The target is MPT-synthase sulfurylase (ISS) from Blastocystis.

Target sequence: MPTTISEELLQKMRQYATSFTKDLPPENVIHCEELWKLMSESEEYILLVDTRSDEEINVSRITGAISYSEYLERLDNENFPFVKTICYSTIGGRSCNVVKELIKKGVNAYSLEGGLIEWCNSEHGDLVDSKGNPTHLVHVFNPDYRPLFNSSYVCVY

Starting minibinder: QKMTAKEVYETNKGFDGFLLLIKMYYKAKAELKKSSKSSSKKKKEAEAELKEIKKYADKARKQFYA

The two are predicted to dock like this:
Amino acid sequence: MPTTISEELLQKMRQYATSFTKDLPPENVIHCEELWKLMSESEEYILLVDTRSDEEINVSRITGAISYSEYLERLDNENFPFVKTICYSTIGGRSCNVVKELIKKGVNAYSLEGGLIEWCNSEHGDLVDSKGNPTHLVHVFNPDYRPLFNSSYVCVY
Amino acid sequence: QKMTAKEVYETNKGFDGFLLLIKMYYKAKAELKKSSKSSSKKKKEAEAELKEIKKYADKARKQFYA
Repeated sequence: MPTTISEELLQKMRQYATSFTKDLPPENVIHCEELWKLMSESEEYILLVDTRSDEEINVSRITGAISYSEYLERLDNENFPFVKTICYSTIGGRSCNVVKELIKKGVNAYSLEGGLIEWCNSEHGDLVDSKGNPTHLVHVFNPDYRPLFNSSYVCVY
Repeated sequence: QKMTAKEVYETNKGFDGFLLLIKMYYKAKAELKKSSKSSSKKKKEAEAELKEIKKYADKARKQFYA
């Protein structure tokens, strides 16, 4: 049995993910390679916002991510409009909706194309648990997304 | 009563400390941009301040995103 993600299924996932971002300006969409560079070696500082439910976040998250509710508690007009705010979800649906709302408020916001699915299949994609320790657990949101995660992940739903 | 970047980094290790360092960084970057047509001394002071803040913001980023 193959242990890697089907390329055909991944391509269909990417077509689906793109449907969420069609109404966003292209400059407000970010991909995993750029996110990794911003986290590791950029001159710019970012805020990373997980737009999933607390149940999903408590399984695992991208390191350094805060929840959307935690972000909103700290949002203020003096500081956040110019700081890159990178929002993600499992496949990009919820994060795209959040970004649309943040843009209306003047926030420099971006949605991670393909969400955790793309992140977990990327070269540098890693997740941490609620204590900050590396983990292979991931909440898939929808059982149909399970085949989209490579075999190193243990999918929860 | 204003804190240096070093003092912020050392006393505020969580997200709020990182956020404060980010705020300090972008304020200092704006001040450097304003000083581009100022005296050489004022420009060098702005550059030194930005560099110091970046040092601690980078340390916080590494801890927070590591």

Every structure and effect we discuss is a computed prediction, plausible but untested by experiment.

## Step 1

We begin with three binder edits: Y26T, D58L and F64S. Tyr26 hydrogen-bonds to the backbone of target Tyr45 and touches target Phe82 and Val83. Asp58 also bonds to Tyr45, while Phe64 rests against target Gly64.

Predicted binding is much weaker, and no reliable pose emerges. Disturbing the hydrogen bonds around Tyr45 may contribute. We keep the starting sequence as our working design.

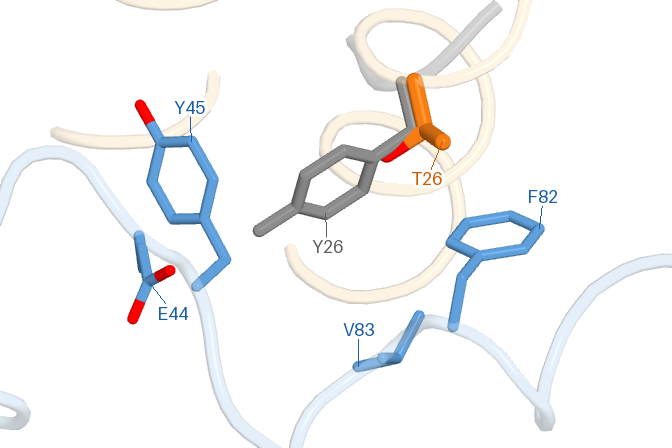
Y26T overlaid on the earlier pose near target Tyr45, Phe82 and Val83, with the old side chain gray, the new one orange and target residues blue. These views use one predicted model apiece and draw its polar contacts as dashes; a bond that most other predictions lack is treated as absent in the text.

## Step 2

Next come K23R, Y25F and R61L. Lys23 forms a salt bridge with target Asp76. Tyr25 and Arg61 both touch target Tyr45, and Arg61 bonds to the target backbone at Ser42 and Glu44.

The set is predicted to be very harmful, leaving the binder's placement uncertain. Perhaps leucine gives up arginine's hydrogen bonds without offering enough surface in return.

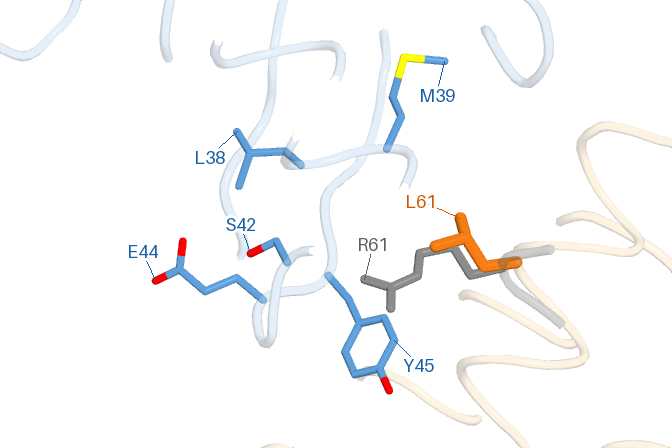
R61L overlaid on the earlier pose near target Ser42, Glu44 and Tyr45.

## Step 3

Now we try L19F, K23Y, A57V and A66I. Leu19 lies against target Leu47, Arg74 and Phe80, and Lys23 pairs with target Asp76. Ala57 meets target Tyr45, while terminal Ala66 grazes target Thr63.

Predicted binding is far weaker. These edits add bulk and remove a salt bridge, but without a dependable pose we cannot locate the trouble.

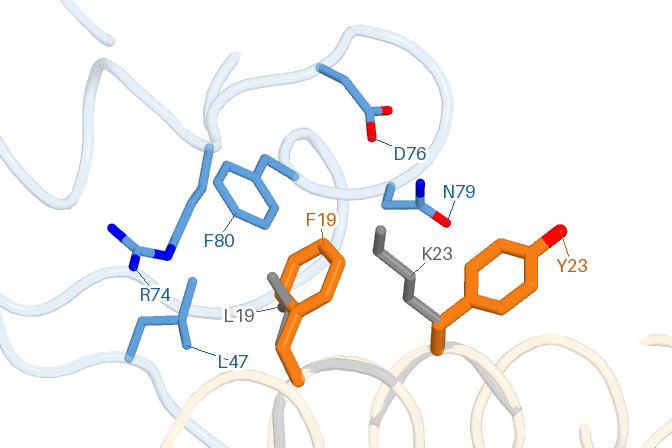
L19F and K23Y overlaid on the earlier pose near target Leu47, Arg74, Asp76 and Phe80.

## Step 4

The same positions, with the same starting contacts, receive L19F, K23E, A57T and A66S.

This combination is predicted to be harmful. Phe19 additionally reaches target Ile66, and Glu23 trades the salt bridge for a hydrogen bond to target Asn77. The binder shifts: its Phe15 leaves target Leu47 and Arg74, and its Asp16 approaches target Glu70. Lost packing and repulsion between those acids may explain the decline.

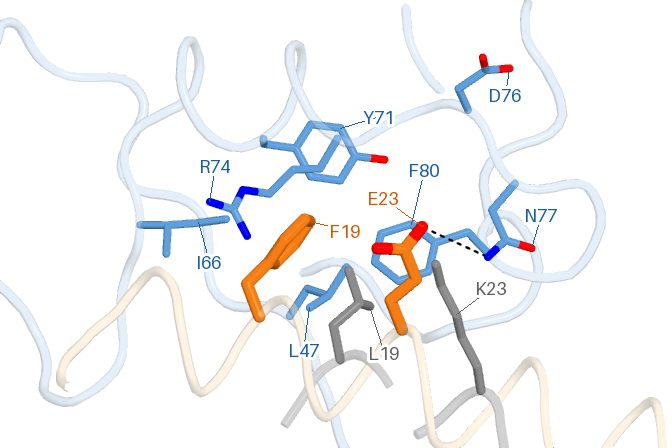
L19F and K23E near target Ile66, Arg74, Asp76, Asn77 and Phe80.

## Step 5

Consider S40G, A57L and R61F, all in the binder's third helix. Ser40 has no lasting target contact. Ala57 and Arg61 touch target Tyr45, with Arg61 also bonding to the nearby backbone.

Predicted binding is much stronger, and this becomes the working design. Leu57 stays against Tyr45, while Phe61 covers both Tyr45 and target Ile46. Binder Ile22 and Tyr25 gain contact with target Phe82, although Leu19 loses some packing. Burying Tyr45 under larger nonpolar side chains plausibly outweighs the lost hydrogen bonds, but no edit is tested alone.

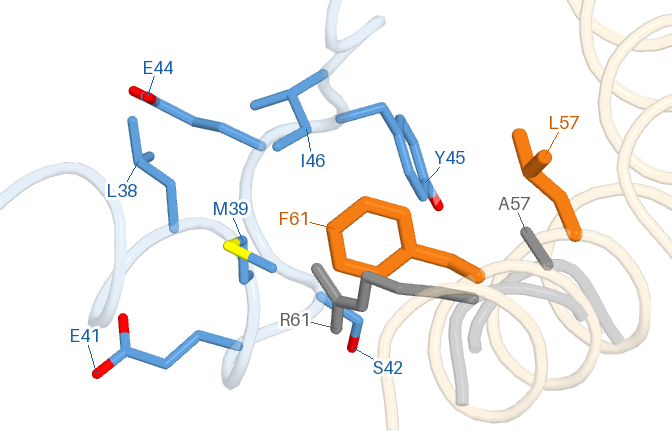
R61F and A57L near target Ser42, Glu44, Tyr45 and Ile46.

## Step 6

Here the edits are F15R, Y25H, F61M and Y65F. Phe15 contacts target Leu47, Ile66 and Arg74; Tyr25 meets target Phe82; Phe61 covers target Tyr45 and Ile46. Tyr65 nestles by target Met39 and bonds to the backbone of target Ile46 and Leu48.

Together they are predicted to be strongly harmful, with no trustworthy pose. Phenylalanine lacks the hydroxyl for Tyr65's bonds, and Arg15 would bring positive charge near Arg74. Either could matter.

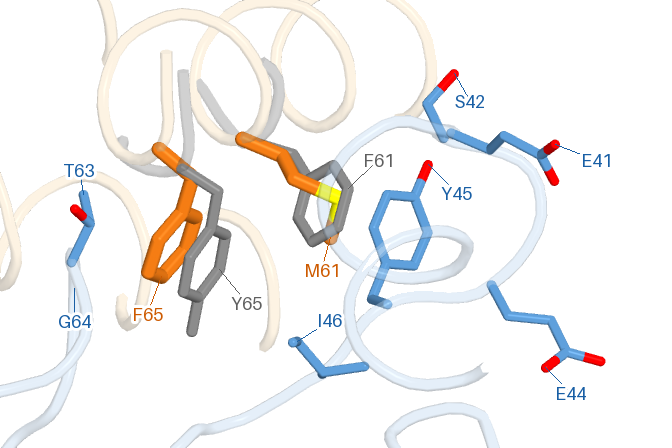
Y65F and F61M overlaid on the earlier pose near target Tyr45, Ile46 and Gly64.

## Step 7

We turn to L19K, L57V, F61L and Y65D. Leu19 touches target Arg74, Leu57 and Phe61 flank target Tyr45, and Tyr65 holds the target strand at Ile46 and Leu48.

Predicted binding is weaker, and the binder sits differently. Lys19 now meets Tyr45, Val57 loses contact, Leu61 only brushes the target, and Asp65 lies near target Glu70, a like charge. The smaller side chains probably cannot hold the earlier arrangement.

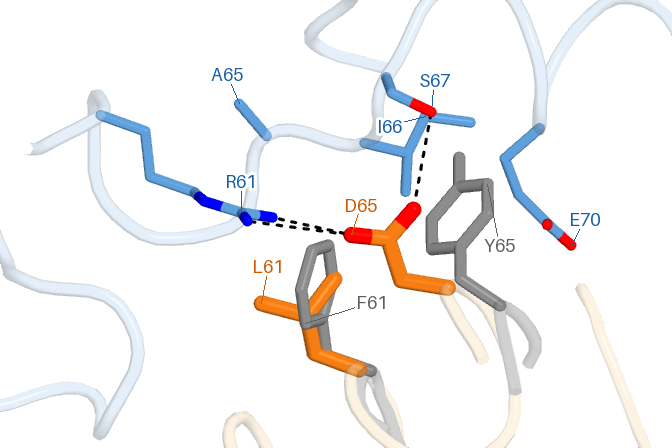
Y65D and F61L, with the old binder overlaid on the new pose, near target Ala65, Ile66 and Glu70.

## Step 8

In the second helix we make I22L and Y26S. Both original residues contact target Phe80 and Phe82; Ile22 also reaches target Val83, and Tyr26 target Pro81.

The pair is predicted to be helpful, so we carry it forward. Leu22 and Ser26 retain the phenylalanine contacts, while binder Leu19 regains Phe80 and Lys23 rests against target Glu78. Less bulk may let the helix settle against this loop.

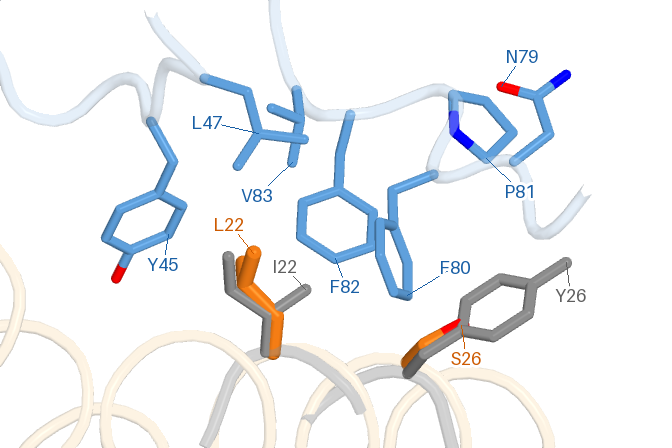
I22L and Y26S near target Phe80, Pro81, Phe82 and Val83.

## Step 9

Take F18L, L57P and F61P. Phe18 lightly contacts target Ile46 and Leu47, while Leu57 and Phe61 lean on target Tyr45.

Predicted binding is far weaker, without a credible pose. Proline cannot donate the backbone hydrogen bond a helix needs, so these substitutions probably distort the third helix.

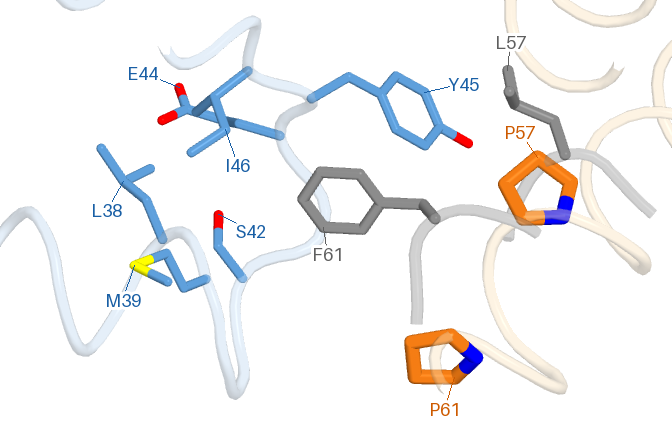
F61P and L57P overlaid on the earlier pose near target Tyr45 and Ile46.

## Step 10

Our next edits are L19D, L57M, F64L and Y65T. Leu19 touches target Arg74 and Phe80, Leu57 target Tyr45, and Phe64 target Gly64. Tyr65 bonds to the target strand.

This set is predicted to be very harmful, and the placement is unreliable. Threonine is likely too short to replace Tyr65, and aspartate seems poorly suited to Phe80's ring.

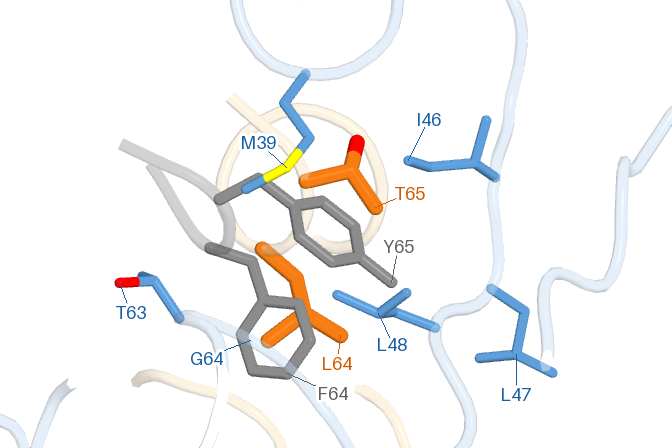
Y65T and F64L near target Met39, Ile46, Leu48 and Gly64.

## Step 11

Now consider K23M, L57V and A66R. Lys23 touches target Phe80 and forms a salt bridge with target Glu78. Leu57 meets target Tyr45, and Ala66 skims target Thr63.

Predicted binding is much weaker. Met23 and Val57 keep their neighbors, but the salt bridge disappears. Arg66 bonds to the target backbone at Met39, Ser40 and Ser42, while binder Tyr65 loses Met39 and its bond to target Ile46. The new hydrogen bonds apparently fail to compensate.

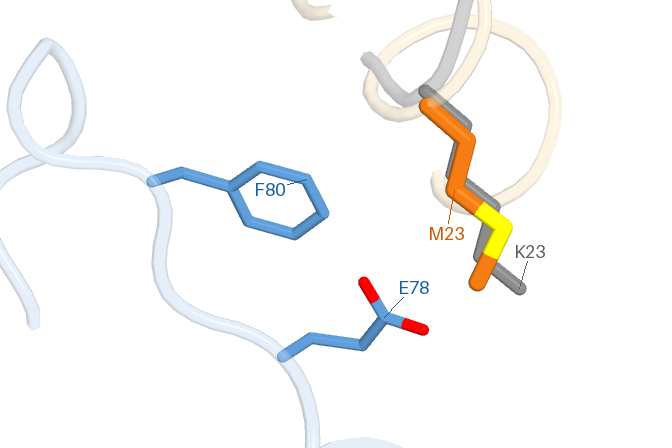
K23M beside target Glu78 and Phe80.

## Step 12

We try Y25F, K29V and F61I. Tyr25 and Lys29 lie against target Phe82, and Phe61 spans target Tyr45 and Ile46.

The edits are predicted to be strongly harmful. Phe25 keeps its contact, but Val29 falls short and Ile61 loses Ile46. Binder Tyr65's bond to Ile46 and Lys23's salt bridge also go. Shorter side chains may loosen both ends of the interface.

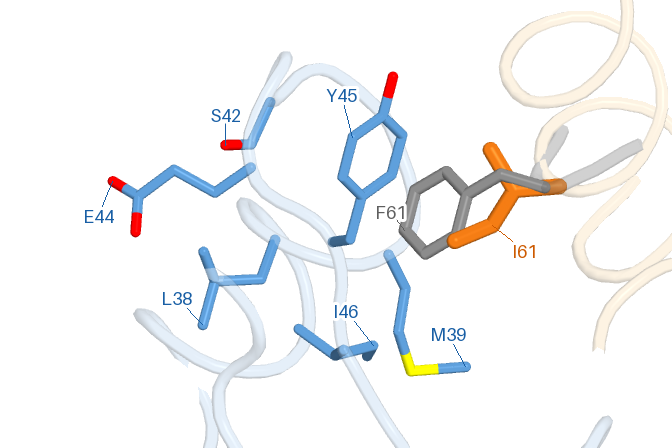
F61I near target Tyr45 and Ile46.

## Step 13

Next are F18L, K23Q, K29E and D58Q. Phe18 grazes target Ile46 and Leu47, Lys23 pairs with target Glu78, Lys29 touches target Phe82, and Asp58 bonds to target Tyr45.

Predicted binding is far weaker. Gln23 still hydrogen-bonds to Glu78, but Leu18 loses contact and Glu29 scarcely reaches Phe82. Neither Gln58 nor binder Lys54 bonds to Tyr45. Those losses may add up, and replacing lysines probably reduces attraction to this acidic surface.

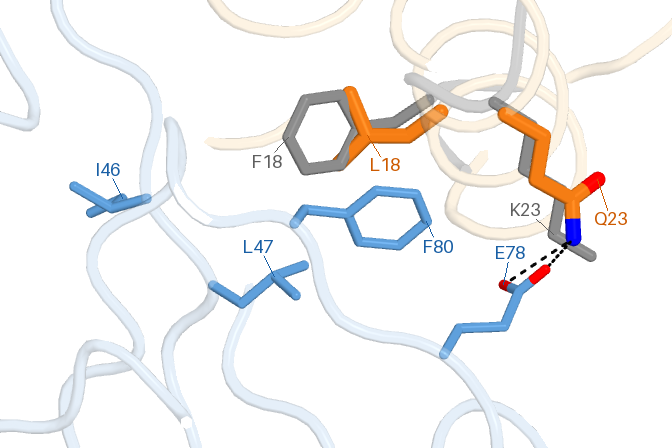
K23Q and F18L near target Ile46, Leu47, Glu78 and Phe80.

## Step 14

This step combines L22W, Y25R, K54R and L57Q. Leu22 touches target Phe80 and Phe82, and Tyr25 shares Phe82. Lys54 bonds to target Tyr45, beside Leu57.

The combination is predicted to be very harmful, yielding no convincing pose. Tryptophan may crowd the loop, while the polar replacements may cover the target's rings poorly.

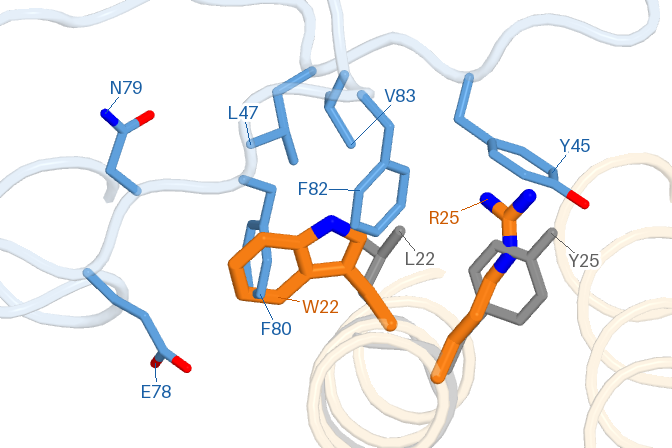
L22W and Y25R overlaid on the earlier pose near target Tyr45, Phe80 and Phe82.

## Step 15

Here we make F18Y, K29R, K42A and F64Q. Phe18 brushes target Ile46 and Leu47, Lys29 meets target Phe82, and Phe64 rests on target Gly64. Lys42 makes no persistent target contact.

Predicted binding is stronger, giving us a new working design. Tyr18 bonds to the backbone of Ile46, Gln64 bonds to that of Gly64, and Arg29 keeps Phe82. Binder Leu22 gains target Tyr45 and Phe61 gains target Met39, though Lys23's salt bridge is lost. Satisfying backbone polar groups while preserving packing is a plausible explanation.

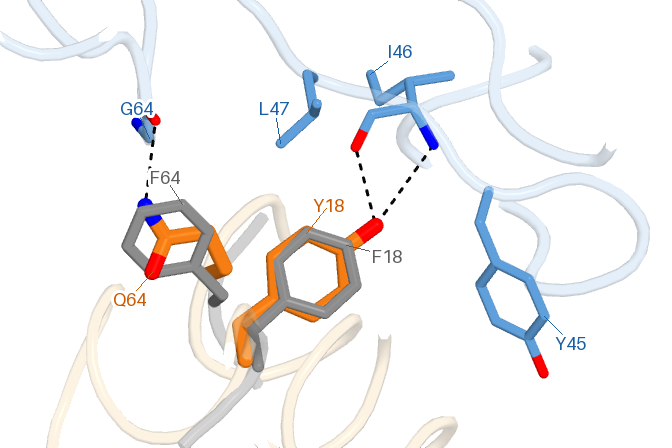
F64Q and F18Y near target Ile46, Leu47 and Gly64.

## Step 16

The edits are Y25Q and Q64H. Tyr25 touches target Tyr45 and Phe82, and Gln64 bonds to target Gly64.

Predicted binding is weaker. His64 preserves the bond, but Gln25 loses Phe82, as do binder Leu22 and Ser26. Binder Phe61 also leaves target Ile46. Lys23 recovers its salt bridge, apparently too little to offset the lost packing.

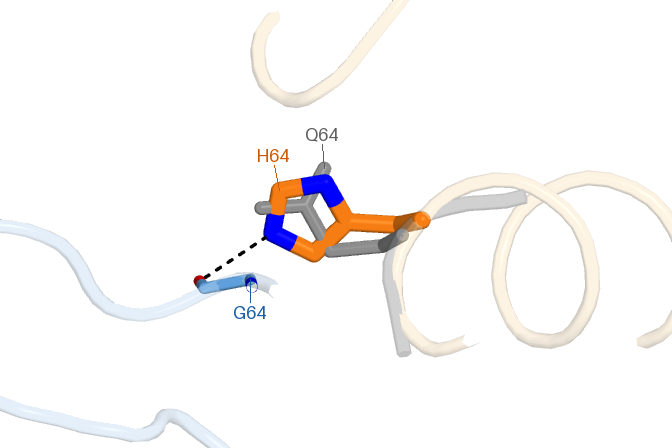
Q64H beside target Gly64.

## What the predictions favor

The best design comes from step 15 and carries S40G, A57L, R61F, I22L, Y26S, F18Y, K29R, K42A and F64Q. Its interface is confidently modelled, and predicted binding is much stronger than at the start.

Final minibinder: QKMTAKEVYETNKGFDGYLLLLKMYSKARAELKKSSKSSGKAKKEAEAELKEIKKYLDKAFKQQYA

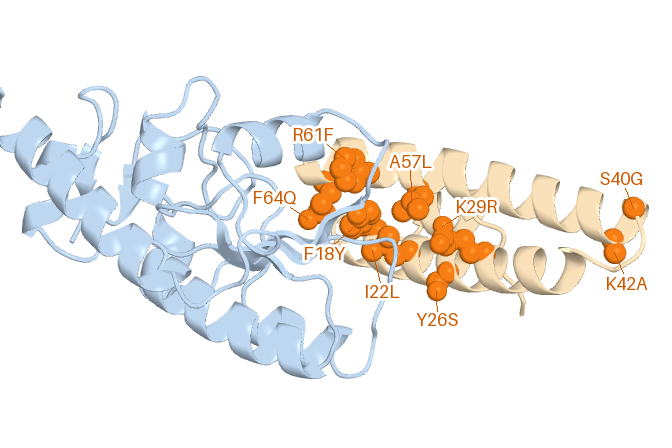
The final complex, with the target pale blue, the binder pale orange and changed side chains as orange spheres.

Because edits came in groups, individual preferences remain inferences. The predictions favor surrounding target Tyr45 with nonpolar Leu57 and aromatic Phe61, while Lys54 and Asp58 supply hydrogen bonds. Target Phe80 and Phe82 suit leucines at binder positions 19 and 22, a ring at 25, a small residue at 26 and long basic side chains at 23 and 29. Binder Phe15 covers target Leu47 and Ile66, and Asp16 pairs with target Arg74.

The models also favor side chains that reach the target backbone: Tyr18 to Ile46, Gln64 to Gly64, and Tyr65 to Ile46 and Leu48. They disfavor prolines in the third helix, losing the rings at binder positions 61 and 65, acids near target Glu70, and new polar contacts bought at the cost of established packing.